# Editing a minibinder against a Bacillaceae arsenate reductase

Target, arsenate reductase (thioredoxin): MTNNLLYFLSPHHNRSVIAEAWAEKSKLANWSFISSSWDGVMRDPLSIKAMQEVNIDLTTKPTQQLNNVLLEKASCIIAIYDFQNDPVPPLPSRFKNKLVQWNIPAPLKTSIDDIEKWAKYQEVCDTIAVNVKDLEGTLNFTY

Starting binder, 83 residues: MSRFEELAAAFVRDALGLSPEEIERRMREIEAAAEAEGRPFNFVEITELARRKLKDREDFARFLEIMAVLRKKYRAREFLGLQ

Here is the predicted structure of the unmutated complex.
């Protein structure tokens, strides 16, 4: 039995841990999942709230920074960030052949009220769920 | 305008006045339309439409509460294969 590692990354440990949590619910047999961040480890309370609404408790998942051991071990790396407004993942070029990138903007933090932030986190969580569900068709055929 | 888009627009227009049973029925129709059209089903388009149409902030917050309940039910079905 082959056990492949899927490593989710995002600038802060919100989008990547959301993806890890959805992937654990998916039908990706023979895969293990882990997530890290490359620019900080803060967990936004509104991301926790939006995932709680779908019965997923992010507080049980430890925060962690990008890890070179996990980069080497991973069969596939997925970087989740805003292509326009976030810095690119700081990965050595040797990982490029197993890197997938998802363009998913973070909620705005300075100019919108809490209701708009909540709507944006619901949208982020759902967008990630769709992307993770689509992996079932892609990863089952590739590996 | 596609059937999905027509149903989504009608749902946003009516949702705050619907019973829980009517909300669930409307959402199943929207889901069936998305499947028939080969499009991924998610709540982003519906929420963005509500943000444009529901200018009253309290009404939009009430709509987000409805969406939270629906997101819970839909994701349980999709990922757990139950209900």
């Amino acid at each position: 039995m082959t056990n492949n590692l899927l490593y989710f990354l995002s600038p802060h440990h919100n989008r990547s841990v959301i993806a890890e949590a959805w992937a654990e619910k998916s039908k990706l047999a023979n895969w293990s999942f882990i997530s890290s961040s490359w620019d900080g480890v803060m967990r936004d309370p509104l991301s926790i709230k939006a995932m709680q609404e779908v019965n997923i408790d992010l507080t049980t998942k430890p925060t962690q920074q990008l890890n070179n051991v996990l980069l080497e071990k991973a069969s596939c790396i997925i970087a989740i960030y805003d292509f326009q407004n976030d810095p690119v993942p700081p990965l050595p070029s040797r990982f490029k052949n197993k890197l997938v990138q998802w363009n998913i903007p973070a909620p705005l933090k300075t100019s919108i009220d809490d209701i708009e932030k909540w709507a944006k986190y619901q949208e982020v969580c759902d967008t990630i769920a769709v992307n993770v569900k689509d992996l079932e068709g892609t990863l089952n055929f590739t590996y | 305008m596609s059937r999905f888009e027509e149903l989504a627009a009608a749902f946003v227009r009516d949702a705050l006045g619907l019973s829980p049973e009517e909300i669930e029925r409307r959402m199943r129709e929207i889901e069936a339309a998305a499947e028939a059209e080969g499009r991924p089903f998610n709540f982003v388009e519906i929420t963005e439409l509500a943000r444009r149409k529901l200018k009253d902030r309290e009404d939009f917050a009430r709509f987000l509460e409805i969406m939270a309940v629906l997101r819970k039910k839909y994701r349980a079905r999709e990922f757990l294969g139950l209900q």

The site was largely helical, combining target residues I115 to K133 with patches around W22 and E53. It mixed exposed hydrophobic side chains with acidic ones, including D113, E123 and D126. The binder faced it mainly with helices 3 and 4 and its C-terminal loop. Every structure and binding outcome here was predicted by computation, not measured.

## Variant 1: R57H, E65L

In helix 4, binder R57 formed a salt bridge with target D113, and binder E65 rested against target W118. Once R57H and E65L were in the sequence, predicted affinity was far lower. No reliable pose emerged, and the two edits could not yet be separated.

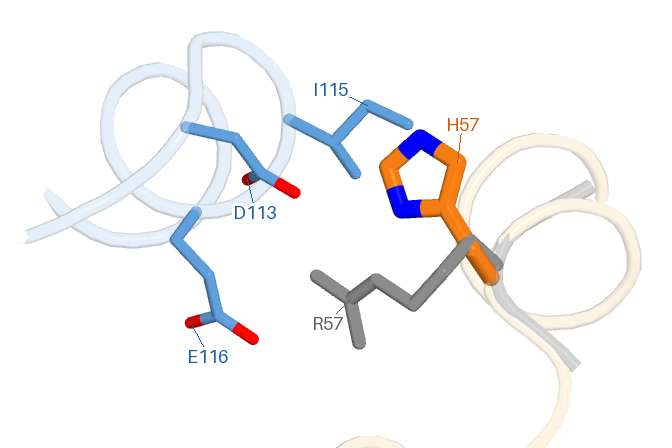
R57H overlaid on the earlier pose near target D113, I115 and E116, with the old side chain gray, the new one orange and target residues blue. These views use one predicted model apiece and draw its polar contacts as dashes; some don't hold up in repeat predictions, and the text doesn't count them.

## Variant 2: E65L

This edit alone put leucine in place of the glutamate beside target W118. Carrying E65L, the binder was predicted to be much weaker than the running best, still the starting design. The pose was again uncertain, so E65L could account for the previous loss without R57H. Leucine often suits an aromatic neighbor, but this position may have needed a long side chain with a polar tip.

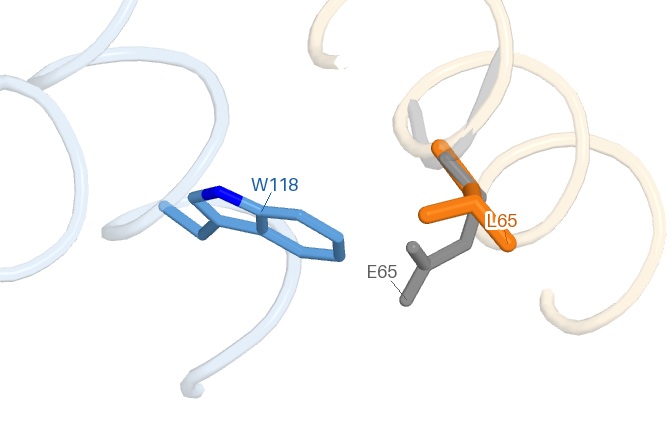
E65L overlaid on the earlier pose beside target W118.

## Variant 3: E48Q

Binder E48, in helix 3, lay close to the like charge of target E123. For E48Q, the computed call was better. Q48 only grazed E123, so the gain probably came from removing repulsion while keeping a similar shape. This variant became the running best.

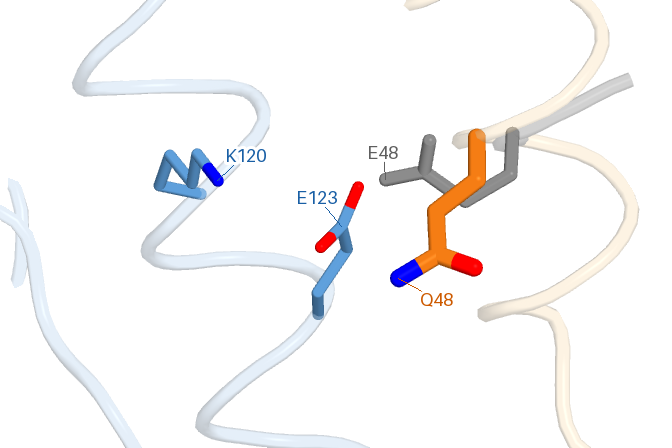
E48Q with target K120 and E123.

## Variant 4: L80P

Binder L80, in the C-terminal loop, leaned on target K25. With L80P in place, predicted affinity rose. P80 lay against target S26 and K27, and binder G81 and E78 gained backbone hydrogen bonds to K25 and K133. Binder F43 also reached target D126, although R75 left V54. Proline restricts the backbone and may have held the loop in a suitable shape. The edit was kept.

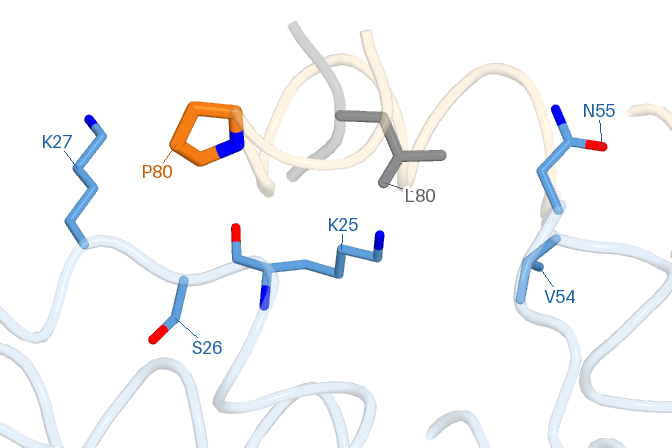
L80P with target K25, S26 and K27.

## Variant 5: E78K

Binder E78, late in helix 4, touched target K133 and made a backbone hydrogen bond with it. Carrying E78K, the binder was expected to be much weaker than the running best. That bond survived, but the packing on K133 disappeared, as did the G81–K25 and F43–D126 contacts. Two neighboring lysines may have repelled each other, at least in this sequence context.

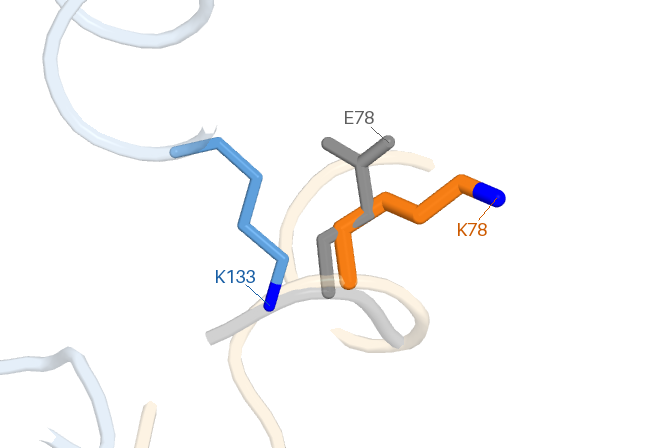
E78K beside target K133.

## Variant 6: R57K, A61L, E65D

Along helix 4, binder R57 paired with target D113, both R57 and A61 touched I115, and E65 met W118. The prediction for R57K, A61L and E65D together was worse. K57 and L61 preserved the old contacts, whereas D65 had no steady partner and binder L64 lost its hold on W118 and its hydrogen bond to Q122. The shorter aspartate was a plausible cause, though not isolated here.

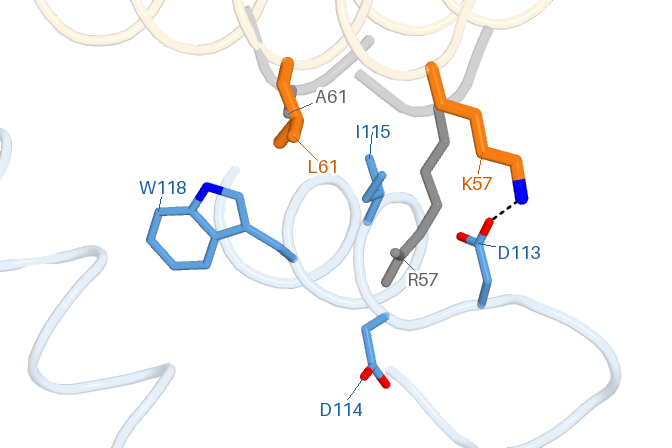
R57K and A61L with target D113, I115 and W118.

## Variant 7: R71P

Binder R71, midway along helix 4, formed salt bridges with target E53 and D126, hydrogen-bonded to the A50 backbone, and lay against V54 and Q122. Once R71P was introduced, modelled affinity fell steeply, and the binder could not be placed with confidence. Proline could supply none of that polar network and probably distorted the helix too.

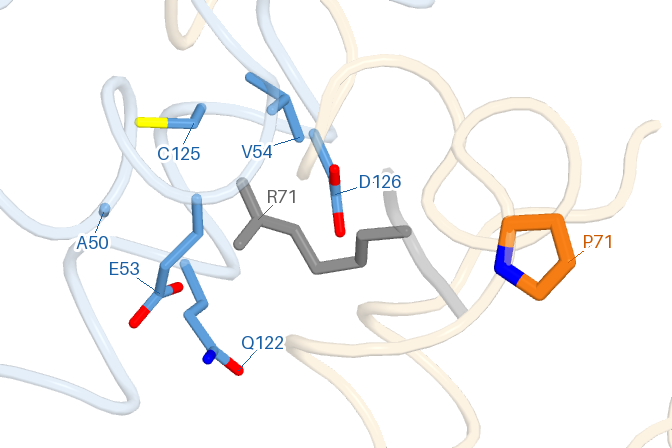
R71P overlaid on the earlier pose among target A50, E53, Q122 and D126.

## Variant 8: R51N

Binder R51, in helix 3, bridged target E116 and E123 but also sat near the positive K120. Carrying R51N, the binder was predicted to be about as strong as the running best. N51 hydrogen-bonded to E116, while a few packing contacts elsewhere lapsed. Relief from K120 may have offset the lost salt bridges. The edit was not kept.

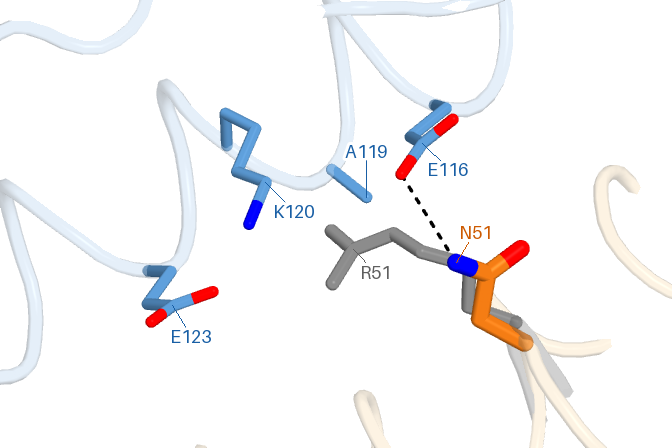
R51N with target E116, K120 and E123.

## Variant 9: A68R, R71L, L82Q

In helix 4, binder A68 touched target E53 and R71 linked E53 with D126; in the terminal loop, L82 met K25 and I56. For A68R, R71L and L82Q, the computed call was far worse, with no dependable pose. Leucine suits helices, so losing R71's polar network was a likely factor, although the other edits could have contributed.

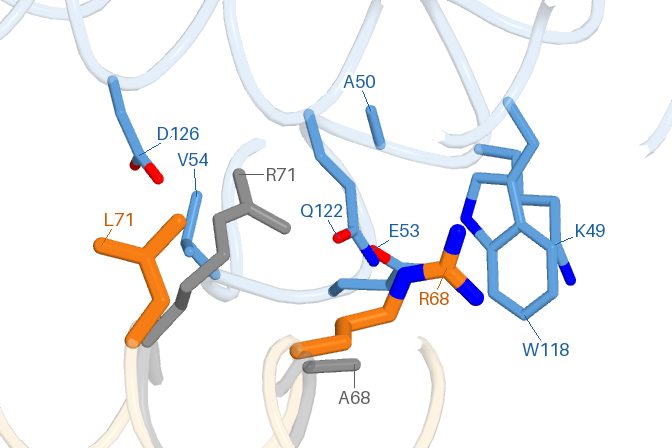
R71L and A68R overlaid on the earlier pose near target E53, Q122 and D126.

## Variant 10: T47N, L64V, A68T

Binder T47, in helix 3, grazed target A119, Q122 and E123. In helix 4, L64 nestled against W118, A119 and Q122, and A68 against E53. With T47N, L64V and A68T, predicted affinity dropped. N47 reached E123 and T68 hydrogen-bonded to Q122, but V64 only skimmed the surface. Valine's shorter reach, or two new β-branched residues in one helix, may have outweighed the gains.

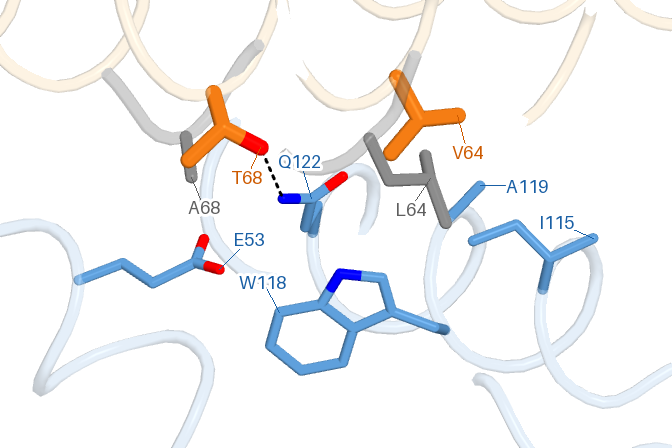
L64V and A68T with target E53, W118, A119 and Q122.

## Variant 11: E65D

This edit shortened binder E65, the neighbor of target W118, by one methylene while keeping its charge. Carrying E65D, the binder was modelled as weaker than the running best. D65 made no lasting contact, binder L64 lost W118 and its hydrogen bond to Q122, and A68 left E53. Together with E65L, this suggested that both length and polarity mattered.

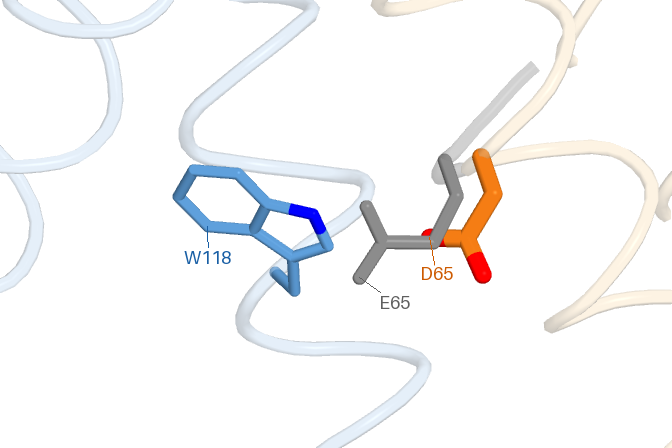
E65D beside target W118.

## Variant 12: R57I

Binder R57, early in helix 4, paired with target D113 and touched I115. The predicted verdict on R57I was worse. I57 contacted D113, I115 and E116 without a salt bridge, while binder L64 and E65 both lost W118. A bulky β-branched residue among acidic neighbors may have shifted the helix.

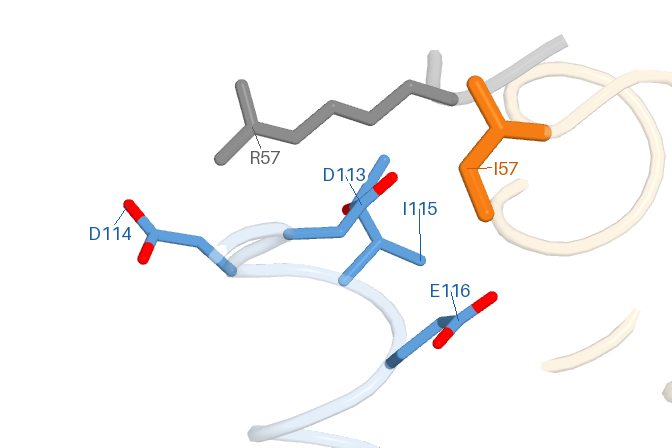
R57I with target D113, I115 and E116.

## Variant 13: R51K, E65D, L82Q

Binder R51 bridged target E116 and E123, E65 met W118, and L82 lay on K25 and I56. Once R51K, E65D and L82Q were present, computed affinity was far lower. K51 lost both bridges yet stayed near K120, Q82 lost I56, and D65 again missed W118. The drop exceeded that of E65D alone, suggesting a further cost from one or both companions.

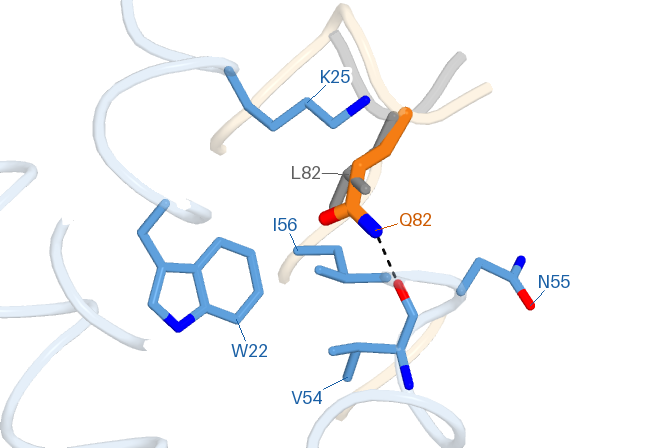
L82Q with target K25, N55 and I56.

## Variant 14: F60L, R75Y

In helix 4, binder F60 covered target I115 and A119, while R75 touched W22 and A129 and paired with D126. Carrying F60L and R75Y, the binder was predicted to be stronger than the running best. L60 retained only I115. Y75 lay against W22, V54, D126 and A129 and hydrogen-bonded to D126, and binder N42 and V44 gained contacts. Tyrosine's ring and hydroxyl plausibly suited this mixed patch, but neither edit was tested alone. Both were carried forward.

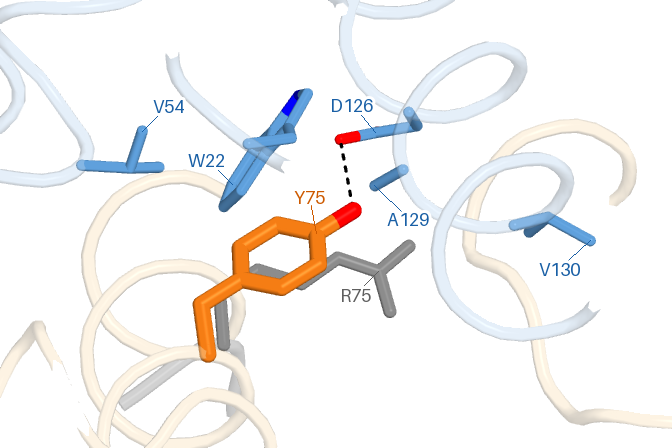
R75Y with target W22, V54, D126 and A129.

## Variant 15: F43L

Binder F43, in helix 3, rested on target D126. For F43L, the modelled call was worse. L43 scarcely reached D126, and binder T47 lost target A119. The larger ring probably helped seat helix 3.

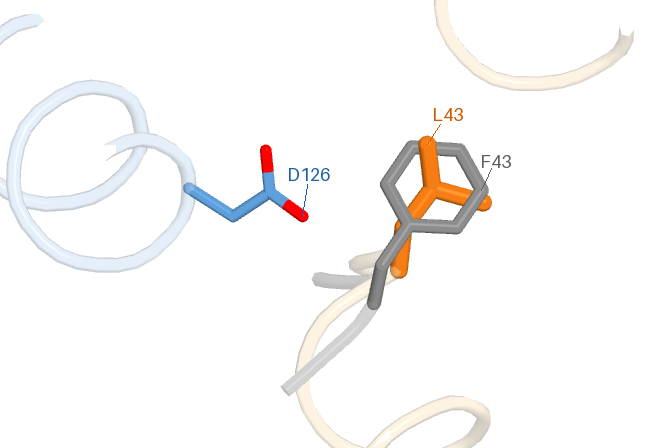
F43L beside target D126.

## Variant 16: R51Q, R57A

Binder R51 bridged target E116 and E123 near K120, and R57 now simply packed against D113. With R51Q and R57A in the sequence, predicted affinity was essentially unchanged. Q51 touched A119 and hydrogen-bonded to E123, while A57 made only glancing contacts. Neither arginine appeared essential, so the cost of R57I had probably reflected isoleucine's shape more than lost charge. The running best stood.

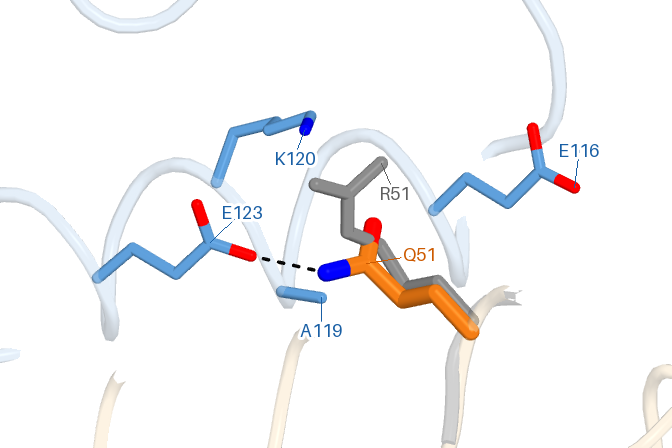
R51Q with target E116, A119, K120 and E123.

## Variant 17: V44A, Q48Y, E78K

In helix 3, binder V44 touched target E123, D126 and T127, and Q48 hydrogen-bonded to E123. E78 retained its backbone bond to target K133. Carrying V44A, Q48Y and E78K, the binder was expected to be stronger than the running best. A44 kept only E123, Y48 merely brushed it, and K78 preserved the backbone bond. Binder P40 gained target V130, N42 hydrogen-bonded to T127, and L64 packed against Q122. The smaller alanine may have let the loop before helix 3 approach, though no edit was isolated. The contacts did not explain why E78K, so costly earlier, was tolerated here. All three edits were kept.

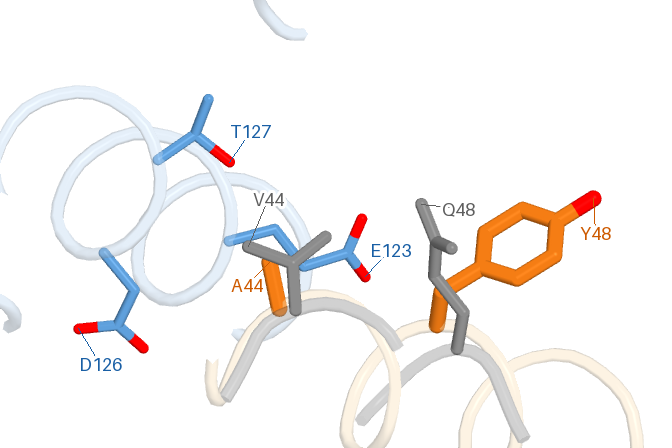
V44A and Q48Y with target E123, D126 and T127.

## The final design

Variant 17 was the overall best, with a confidently modelled interface and predicted binding far better than at the start. It carried V44A, Q48Y, F60L, R75Y, E78K and L80P.

Final binder: MSRFEELAAAFVRDALGLSPEEIERRMREIEAAAEAEGRPFNFAEITYLARRKLKDREDLARFLEIMAVLRKKYYARKFPGLQ

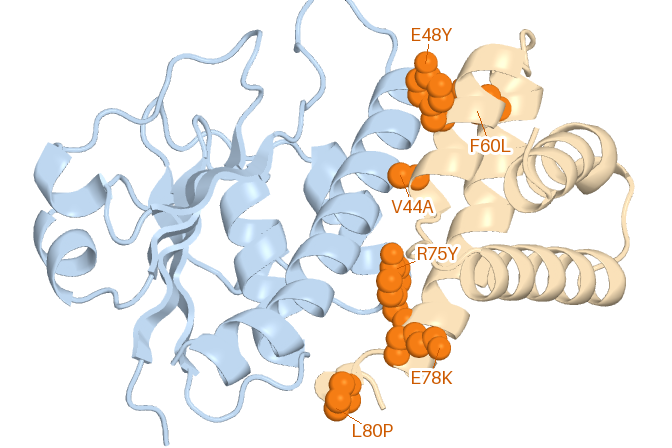
The final complex, with the target pale blue, the binder pale orange and side chains that differ from the start as orange spheres.

## What the target wanted

The predictions favored an interface carried by binder helix 4: arginine at 71 between target E53 and D126, and leucine at 64 with glutamate at 65 against W118. Tyrosine at 75, introduced alongside leucine at 60, fitted the patch around W22. On the flanks, they favored phenylalanine at binder position 43, an uncharged residue at 48 near target E123, and proline at 80 in the loop beside K25. Position 51 tolerated neutral amides, while lysine at 78 depended on context.

The predictions argued against replacing binder R71, putting leucine or aspartate at 65, or putting isoleucine at 57. Less certainly, they also disfavored shortening L64.